The target is the ribosomal protein L7Ae-like RNA K-turn-binding protein from Negativicoccus succinicivorans.

Target sequence: MNLERALSLLGIAQRSGNVISGSDTLIKTLRNGDGELLIIAADCARNNREKLVHLAEREQIDYCFAATATELGDAIGKARRVAVLIMDRGLARAVRERLDE

Starting binder: MEKLNSIEGMQIAYRIVSILLRSGRLNEETLKELLKVAEKRFSKRNAEIVRIMAIADMKEKKQ

Backbone model:
């Protein structure tokens, strides 16, 4: 896993308008079946994590566990974020590749 | 035998942690065993992510 490069790409995705990170908006987006990669922080609370995994699996949206909530927030220039959703297929693929290194 | 990639490995670790938590078996001893496996199968950083996830779940169980 090359987390530093993955987080840098996440920052690029955020700056290009391709990241959803607000809890209510993120859940609504997943329920619509939208999104290319859901990144869930390792320290996300269990009940919230289970809800997010359930939605992603039901809607067949790729998901992974990487980073802490602090690291995810820092990468997108915000406070702690327990989850982020990449909306662009190409950027999602690039992030997946770095996480799988 | 093929080695699991980082994303697949983390999903499996999530399932294992969830099973241990729901069965009341997530404790210091079983955490040590999980981390030994994680250190053999994953990078140092990914094993730390497994540790963070398991510790967070143990804290929620304890109140």
């Amino acid at each position: 896993m090359n987390l530093e490069r993955a987080l840098s790409l996440l920052g690029i995705a955020q700056r290009s308008g391709n990241v959803i990170s607000g809890s209510d908006t993120l859940i609504k987006t997943l329920r619509n079946g939208d999104g290319e990669l859901l990144i869930i922080a390792a320290d996300c609370a269990r009940n919230n994590r289970e809800k997010l995994v359930h939605l992603a699996e039901r809607e067949q949206i790729d998901y992974c566990f990487a980073a802490t909530a602090t690291e995810l927030g820092d990468a997108i220039g915000k406070a702690r974020r327990v989850a982020v959703l990449i909306m662009d297929r190409g950027l999602a693929r690039a992030v997946r590749e770095r996480l799988d290194e | 035998m093929e080695k699991l990639n980082s994303i697949e490995g983390m999903q499996i670790a999530y399932r294992i942690v969830s099973i241990l938590l729901r069965s009341g078996r997530l404790n210091e001893e079983t955490l040590k065993e999980l981390l030994k496996v994680a250190e053999k199968r994953f990078s140092k950083r990914n094993a730390e992510i497994v540790r963070i996830m398991a510790i967070a779940d143990m804290k929620e169980k304890k109140q």

Everything said here about structures and binding was computed, not measured.

The first mutant was M53->D, in the binder's helix 3, where the methionine had rested against target F65. It was predicted to underperform the starting design by a wide margin. No reliable bound arrangement emerged, probably because a short, charged side chain was a poor partner for an aromatic ring and costly to bury. The starting design remained the incumbent.

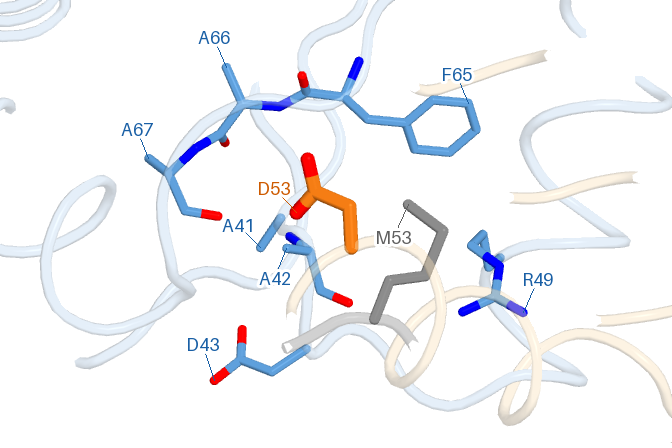
M53->D is laid onto the earlier pose near target A42, R49 and F65, with the old side chain gray, the new one orange and target residues blue. Here and below, any dashes link polar atoms that lie close in one sampled model; some don't hold up in repeat predictions, and the text doesn't count them.

Next came S6->V, R45->Y, M53->L and E60->V together. Binder S6 had contacted target M1 and L99, R45 had touched target L3 and paired with E71, M53 had met target F65, and E60 had engaged target A45 and R46. After these substitutions, the binder was expected to hold on far more loosely than the incumbent. The model could not place it with confidence, so no single cause could be identified, and the set was dropped.

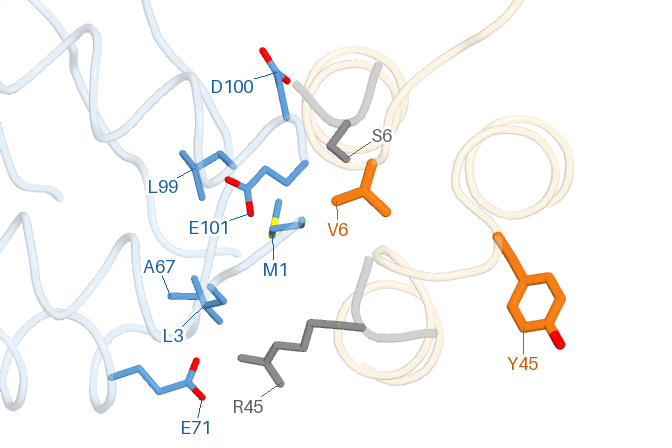
R45->Y and S6->V are superimposed on the earlier pose, with target M1, L3, E71 and L99.

As for N46->H, which replaced a helix 3 asparagine lying against target M1, the binder ended up with better predicted binding and became the incumbent. The histidine made no consistent contact, and binder I49 lost touch with target A42, so the contacts did not explain the gain.

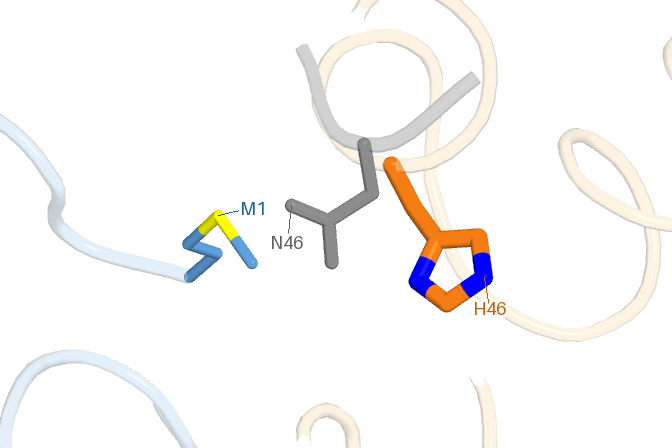
N46->H is shown beside target M1.

N5->T changed a loop residue just before the binder's helix 1, where the asparagine had leaned on target D100. The prediction flagged a possible affinity gain, and the substitution was kept. Threonine touched the same aspartate. It often caps the start of a helix well, so the benefit may have come from the binder's own shape.

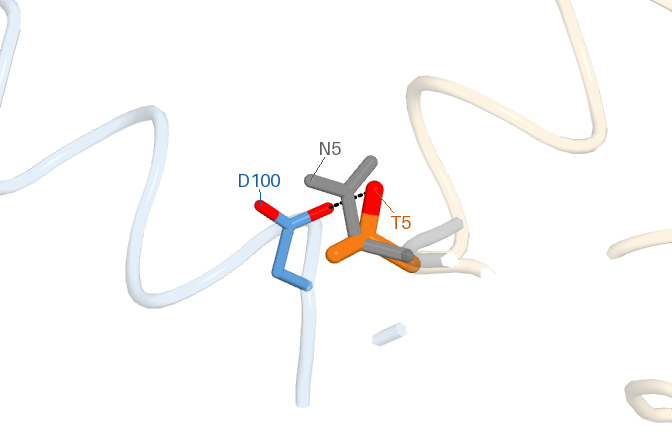
N5->T is shown next to target D100.

S6->P was assessed next, at the start of helix 1, where the serine's backbone had hydrogen-bonded to target D100. The mutant outperformed the incumbent in the prediction and replaced it. Proline gave up that bond and simply rested against D100. Its ring is well tolerated in a helix's first turn and may have steadied the neighboring binder residue, I7.

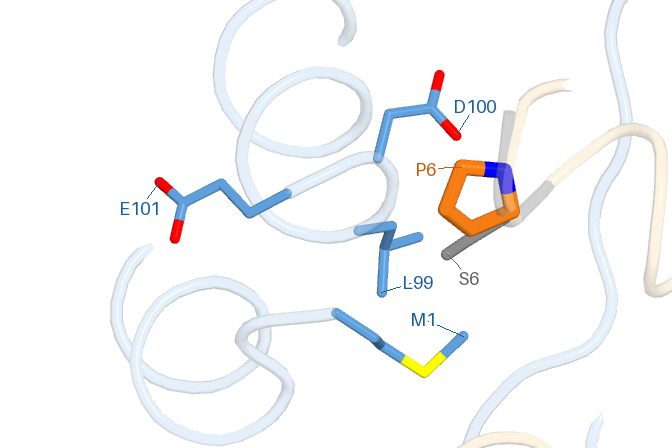
S6->P is drawn with target M1, L99, D100 and E101.

The next mutant combined M10->R, R22->G, I49->V and M53->I. Binder M10 had touched target F65, R22 had sat near the like-charged target R46, I49 had met target M1, and M53 had covered target A42 and F65. The modelled hold on the target became much looser, and the mutant was discarded. R10 hydrogen-bonded to the target backbone at F65 and L99, G22 made no lasting contact, V49 reached target M1 and F65, and I53 kept methionine's partners. A charge beside the target's phenylalanine or a glycine within a helix could have hurt, but neither was isolated.

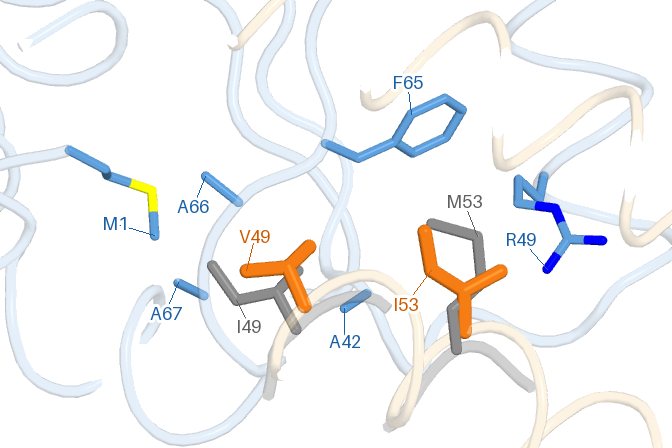
I49->V and M53->I are shown with target M1, A42 and F65.

Then came P6->F, Q11->K, M53->I and D57->I. Binder P6 had rested on target D100, Q11 had hydrogen-bonded to the backbone of target Y63, M53 had touched target A42 and F65, and D57 had formed a salt bridge with target R49. Predicted binding ended up far worse, so the incumbent stayed. F6 reached target M1 and L99, and I53 kept its contacts. K11 traded the backbone bond for a salt bridge to target D62, I57 could only lean on R49, and binder I7 lost target D100. The new contacts apparently did not make up for the lost ones.

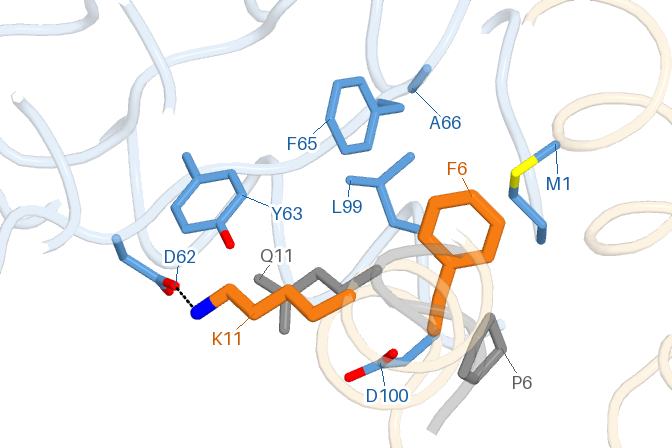
P6->F and Q11->K are drawn with target M1, D62, Y63, L99 and D100.

S18->D, R45->G and E48->R went in together. Binder S18, in helix 1, had only grazed target R46, while in helix 3, R45 had lain against target L3 and E48 had lacked a regular partner. The calculation flagged a possible gain in affinity, and all three were carried forward. D18 formed a salt bridge with target R46, despite lying near target E50, and R48 formed one with target E71. G45 just brushed target M1, and binder H46 now touched M1 and bonded to the backbone of target L99. Better charge matching was a plausible reason, though the credit belonged to the set.

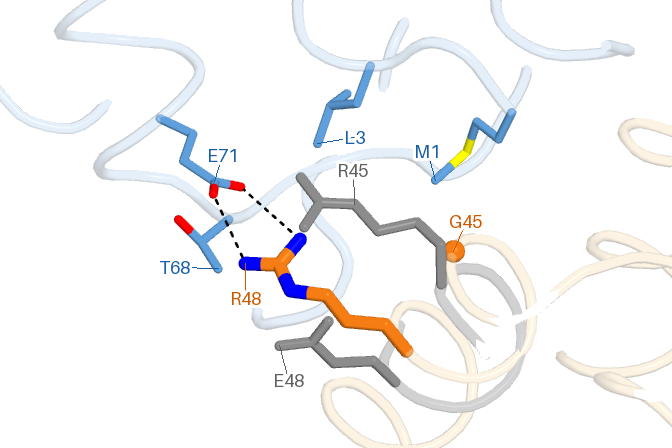
R45->G and E48->R are shown with target M1, L3, T68 and E71.

P6->S put serine back in place of the proline that rested on target D100. This mutant was computed to underperform the incumbent, so proline stayed. Serine hydrogen-bonded to both L99 and D100 of the target, although binder H46 lost its own bond to L99. Proline had now been favored in two backgrounds, suggesting that rigidity here was worth more than extra hydrogen bonds.

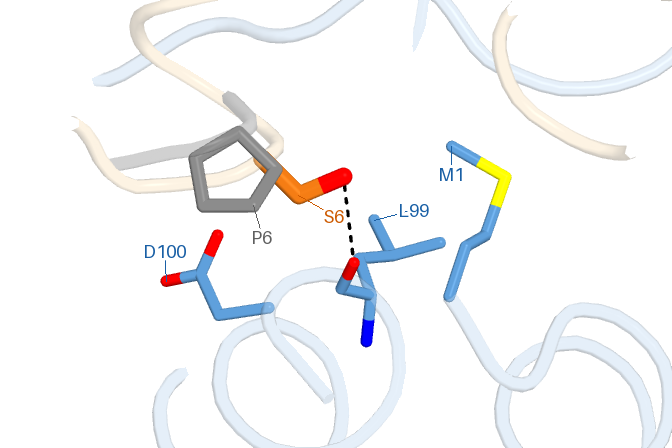
P6->S is shown beside target M1, L99 and D100.

M53->V shortened a binder side chain that had been lying against target R49 and F65. Afterwards the binder was predicted to grip far more loosely than the incumbent, and methionine was retained. Valine touched only target A42, while binder Y14 and I49 lost target V53 and F65, respectively. Given the earlier aspartate result, being nonpolar seemed insufficient here: the position probably also needed methionine's reach and flexibility.

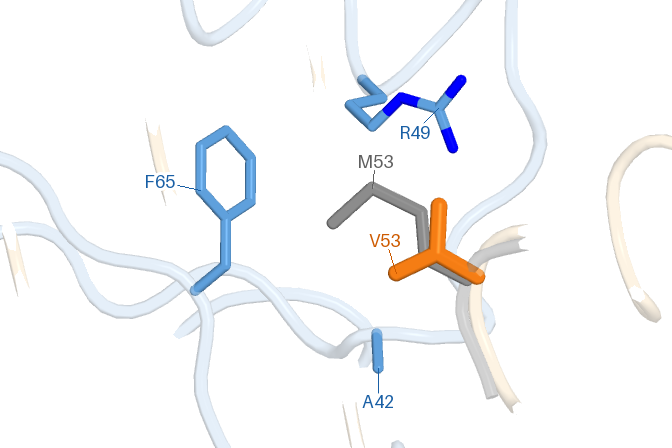
M53->V is drawn with target A42, R49 and F65.

As for A56->T, at a helix 3 alanine touching target D43, the binder was expected to bind about as well as before. Threonine met the same residue, and small gains and losses elsewhere may have cancelled out. There appeared to be room for a slightly larger group but no reward for it, and alanine stayed.

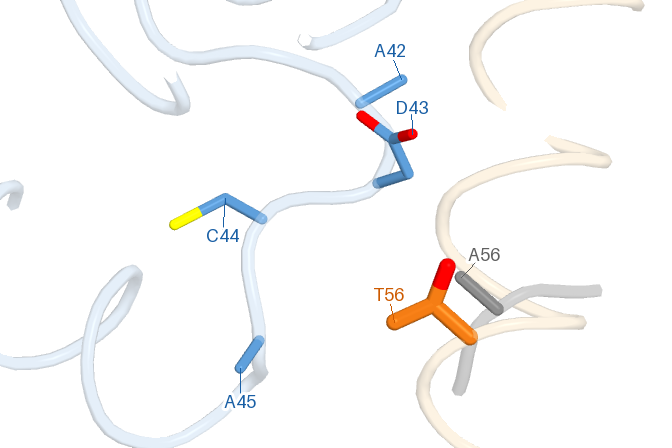
A56->T is shown with target A42, D43 and A45.

Q11->L, R22->Q and S43->G followed. Binder Q11 had bonded to the backbone of target Y63, R22 had paired with target E50 while sitting near target R46, and the loop residue S43 had skimmed target M1. The model flagged a possible large loss of affinity, and the set was dropped. L11 lay against target Y63 and F65 but could not make the side-chain hydrogen bond, Q22 lost the salt bridge, and G43 had no stable contact. An unsatisfied backbone group on the target's strand was one possible cost among several.

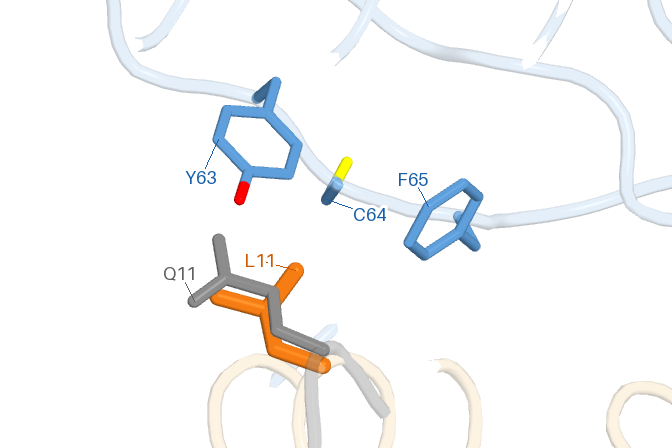
Q11->L is drawn with target Y63, C64 and F65.

I7->Q was assessed alone. This helix 1 isoleucine had nestled among target C64, R96, L99 and D100, with a backbone hydrogen bond to D100. The mutant fell far short of the incumbent in the prediction and was not kept. Glutamine preserved the backbone bond and most of the neighbors but lost L99. A polar amide was probably a poor filler for a hollow suited to a branched hydrocarbon, however similar the contacts looked.

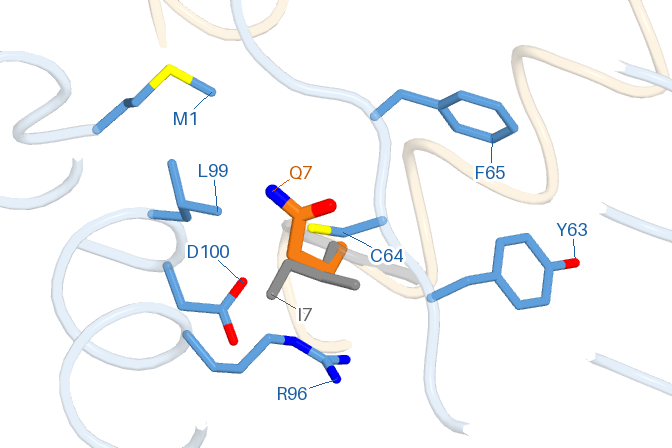
I7->Q is shown among target C64, R96, L99 and D100.

The next mutant trimmed side chains with L21->T, L35->A, I49->V and K59->A. Binder L21 had touched target R46, I49 had touched target M1, F65 and A66, and L35 and K59 had made no persistent contact. After these substitutions, the binder was modelled as holding on more tightly, and it became the incumbent. T21 kept R46, V49 kept M1 and F65, and the alanines stayed clear of the target. Binder D57 gained a salt bridge to target R46, which may have helped, although no one substitution could be credited.

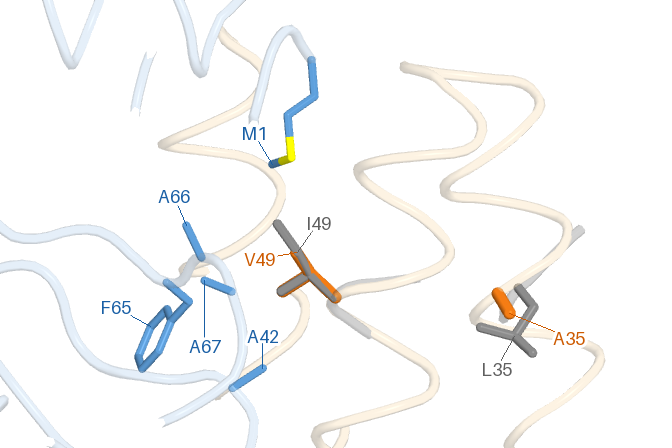
I49->V and L35->A are shown, along with target M1, F65 and A66.

I7->E, Q11->E, V49->D and I52->F were then combined. Binder I7 had filled the hollow by target C64 and L99, Q11 had bonded to target Y63, V49 had met target M1 and F65, and I52 had lain across target A42, D43 and T68. Computed binding ended up far worse, and the incumbent stood. No trustworthy complex was obtained. Acids at the formerly nonpolar positions 7 and 49 were likely offenders, though the other changes could have contributed.

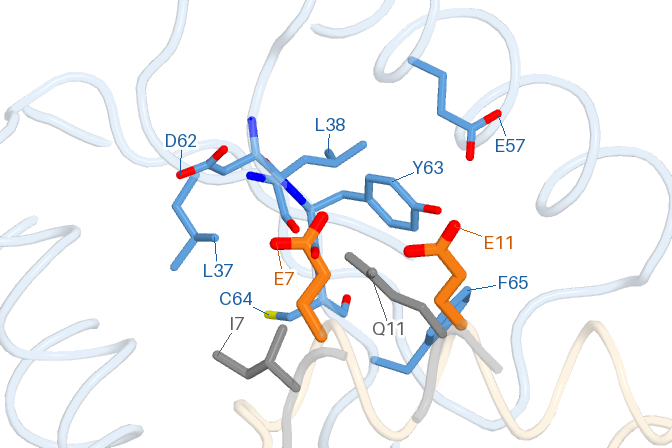
I7->E and Q11->E are laid onto the earlier pose near target D62, Y63, C64 and F65.

M10->L altered a helix 1 methionine that by now only brushed target F65. The prediction flagged a possible affinity loss, so methionine stayed. Leucine made glancing contact with target M1 and F65, and binder D57 lost its salt bridge to target R46. The branched side chain may have shifted how the helices sat, but the local contacts gave no clear explanation.

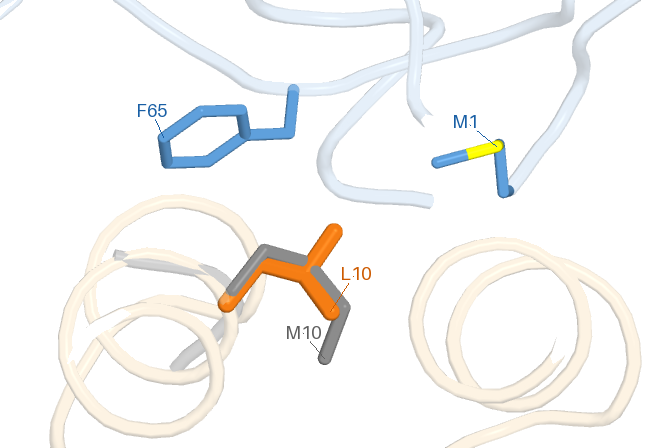
M10->L is drawn beside target M1 and F65.

R22->D, L31->M and A56->T were assessed together. Binder R22 had paired with target E50 close to target R46, L31 had no regular target contact, and A56 had touched target D43. The mutant was predicted to perform like the incumbent, which was retained. D22 paired with R46, M31 stayed off the target, and T56 kept D43, while binder D57 lost its bridge to R46. With opposite target charges side by side, reversing position 22 seemed merely to exchange partners.

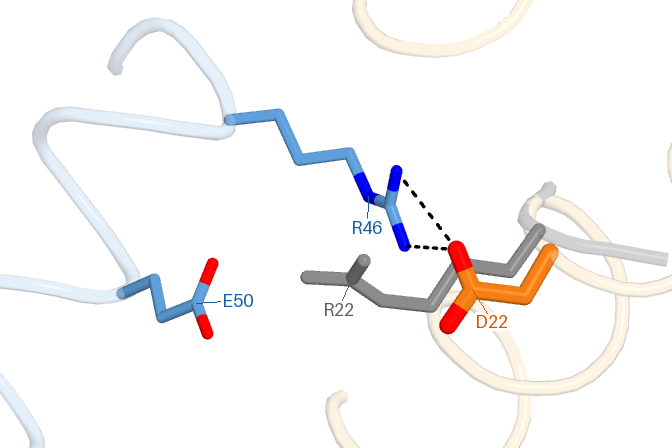
R22->D is shown with target R46 and E50.

Another mutant carried P6->Q, R22->L, R48->L and M53->E. Binder P6 had rested on target D100, R22 and R48 had paired with target E50 and E71, and M53 had met target F65. Its expected hold was far looser than the incumbent's, and it was set aside. The model found no convincing way to seat it. Another acid at position 53 echoed the aspartate result, but losing the proline and both arginines could also have mattered.

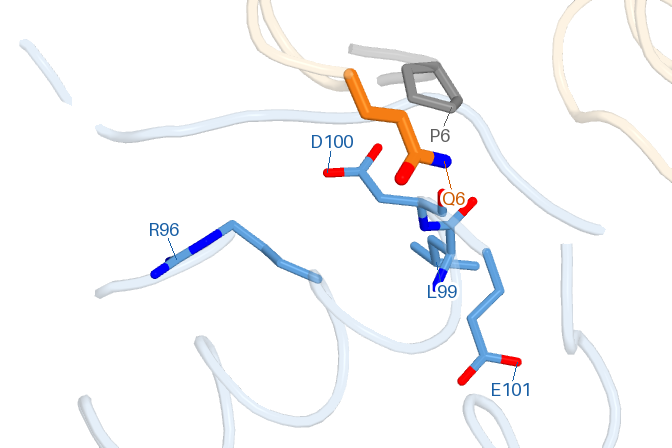
P6->Q is superimposed on the earlier pose near target R96, L99, D100 and E101.

As for D57->W, which replaced a helix 3 aspartate salt-bridged to target R46 and R49, predicted binding ended up worse and the aspartate stayed. Tryptophan lay against both arginines but could not offset their charge. Binder D18 and T21 also lost their contacts with target R46, suggesting that the bulky ring disturbed the arrangement around that arginine.

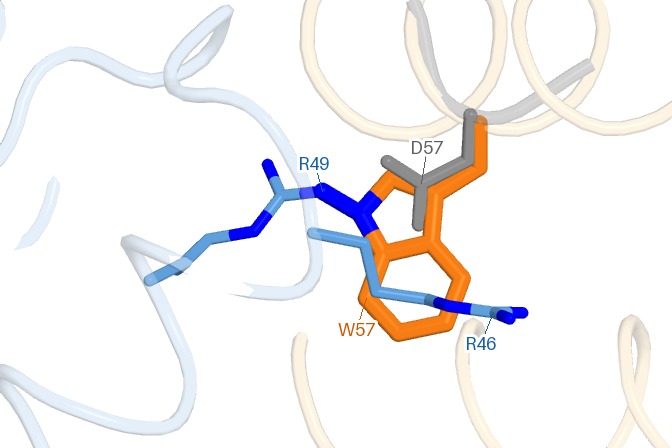
D57->W is drawn with target R46 and R49.

The best design overall was the incumbent that emerged from the L21->T, L35->A, I49->V and K59->A mutant. It also carried N5->T, S6->P, S18->D, R45->G, N46->H and E48->R. It was predicted to bind far better than the starting design, with a confidently modelled interface.

Final binder: MEKLTPIEGMQIAYRIVDILTRSGRLNEETLKELAKVAEKRFSKGHARVVRIMAIADMAEKKQ

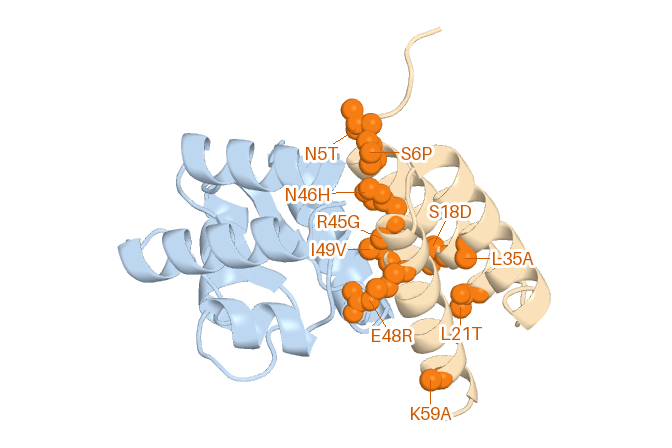
The whole final complex is shown with the target pale blue, the binder pale orange and the side chains that differ from the start as orange spheres.

For this target, the predictions favored a nonpolar center built on binder helices 1 and 3. The clearest preferences were isoleucine at binder position 7, against target C64 and L99, and methionine at 53, against target F65. Binder Y14 and V49 also met F65, and I52 covered target A42, though none of these was tested alone. Proline was preferred to serine at binder position 6, as were threonine to asparagine at 5, histidine to asparagine at 46 and methionine to leucine at 10. Binder Q11 supplied a hydrogen bond to the target's Y63 backbone and was only ever replaced alongside other residues.

Around that center, the predictions favored matched charges: acids at binder positions 18 and 57 for target R46, with 57 also serving R49, and arginine at 48 for target E71. Binder R15 paired with target E57 and binder E60 bonded to the backbone of target R46, while position 22 seemed to accept either charge and 56 either alanine or threonine. The predictions argued against a polar residue at 7, a short or acidic one at 53, and a bulky aromatic in place of the aspartate at 57.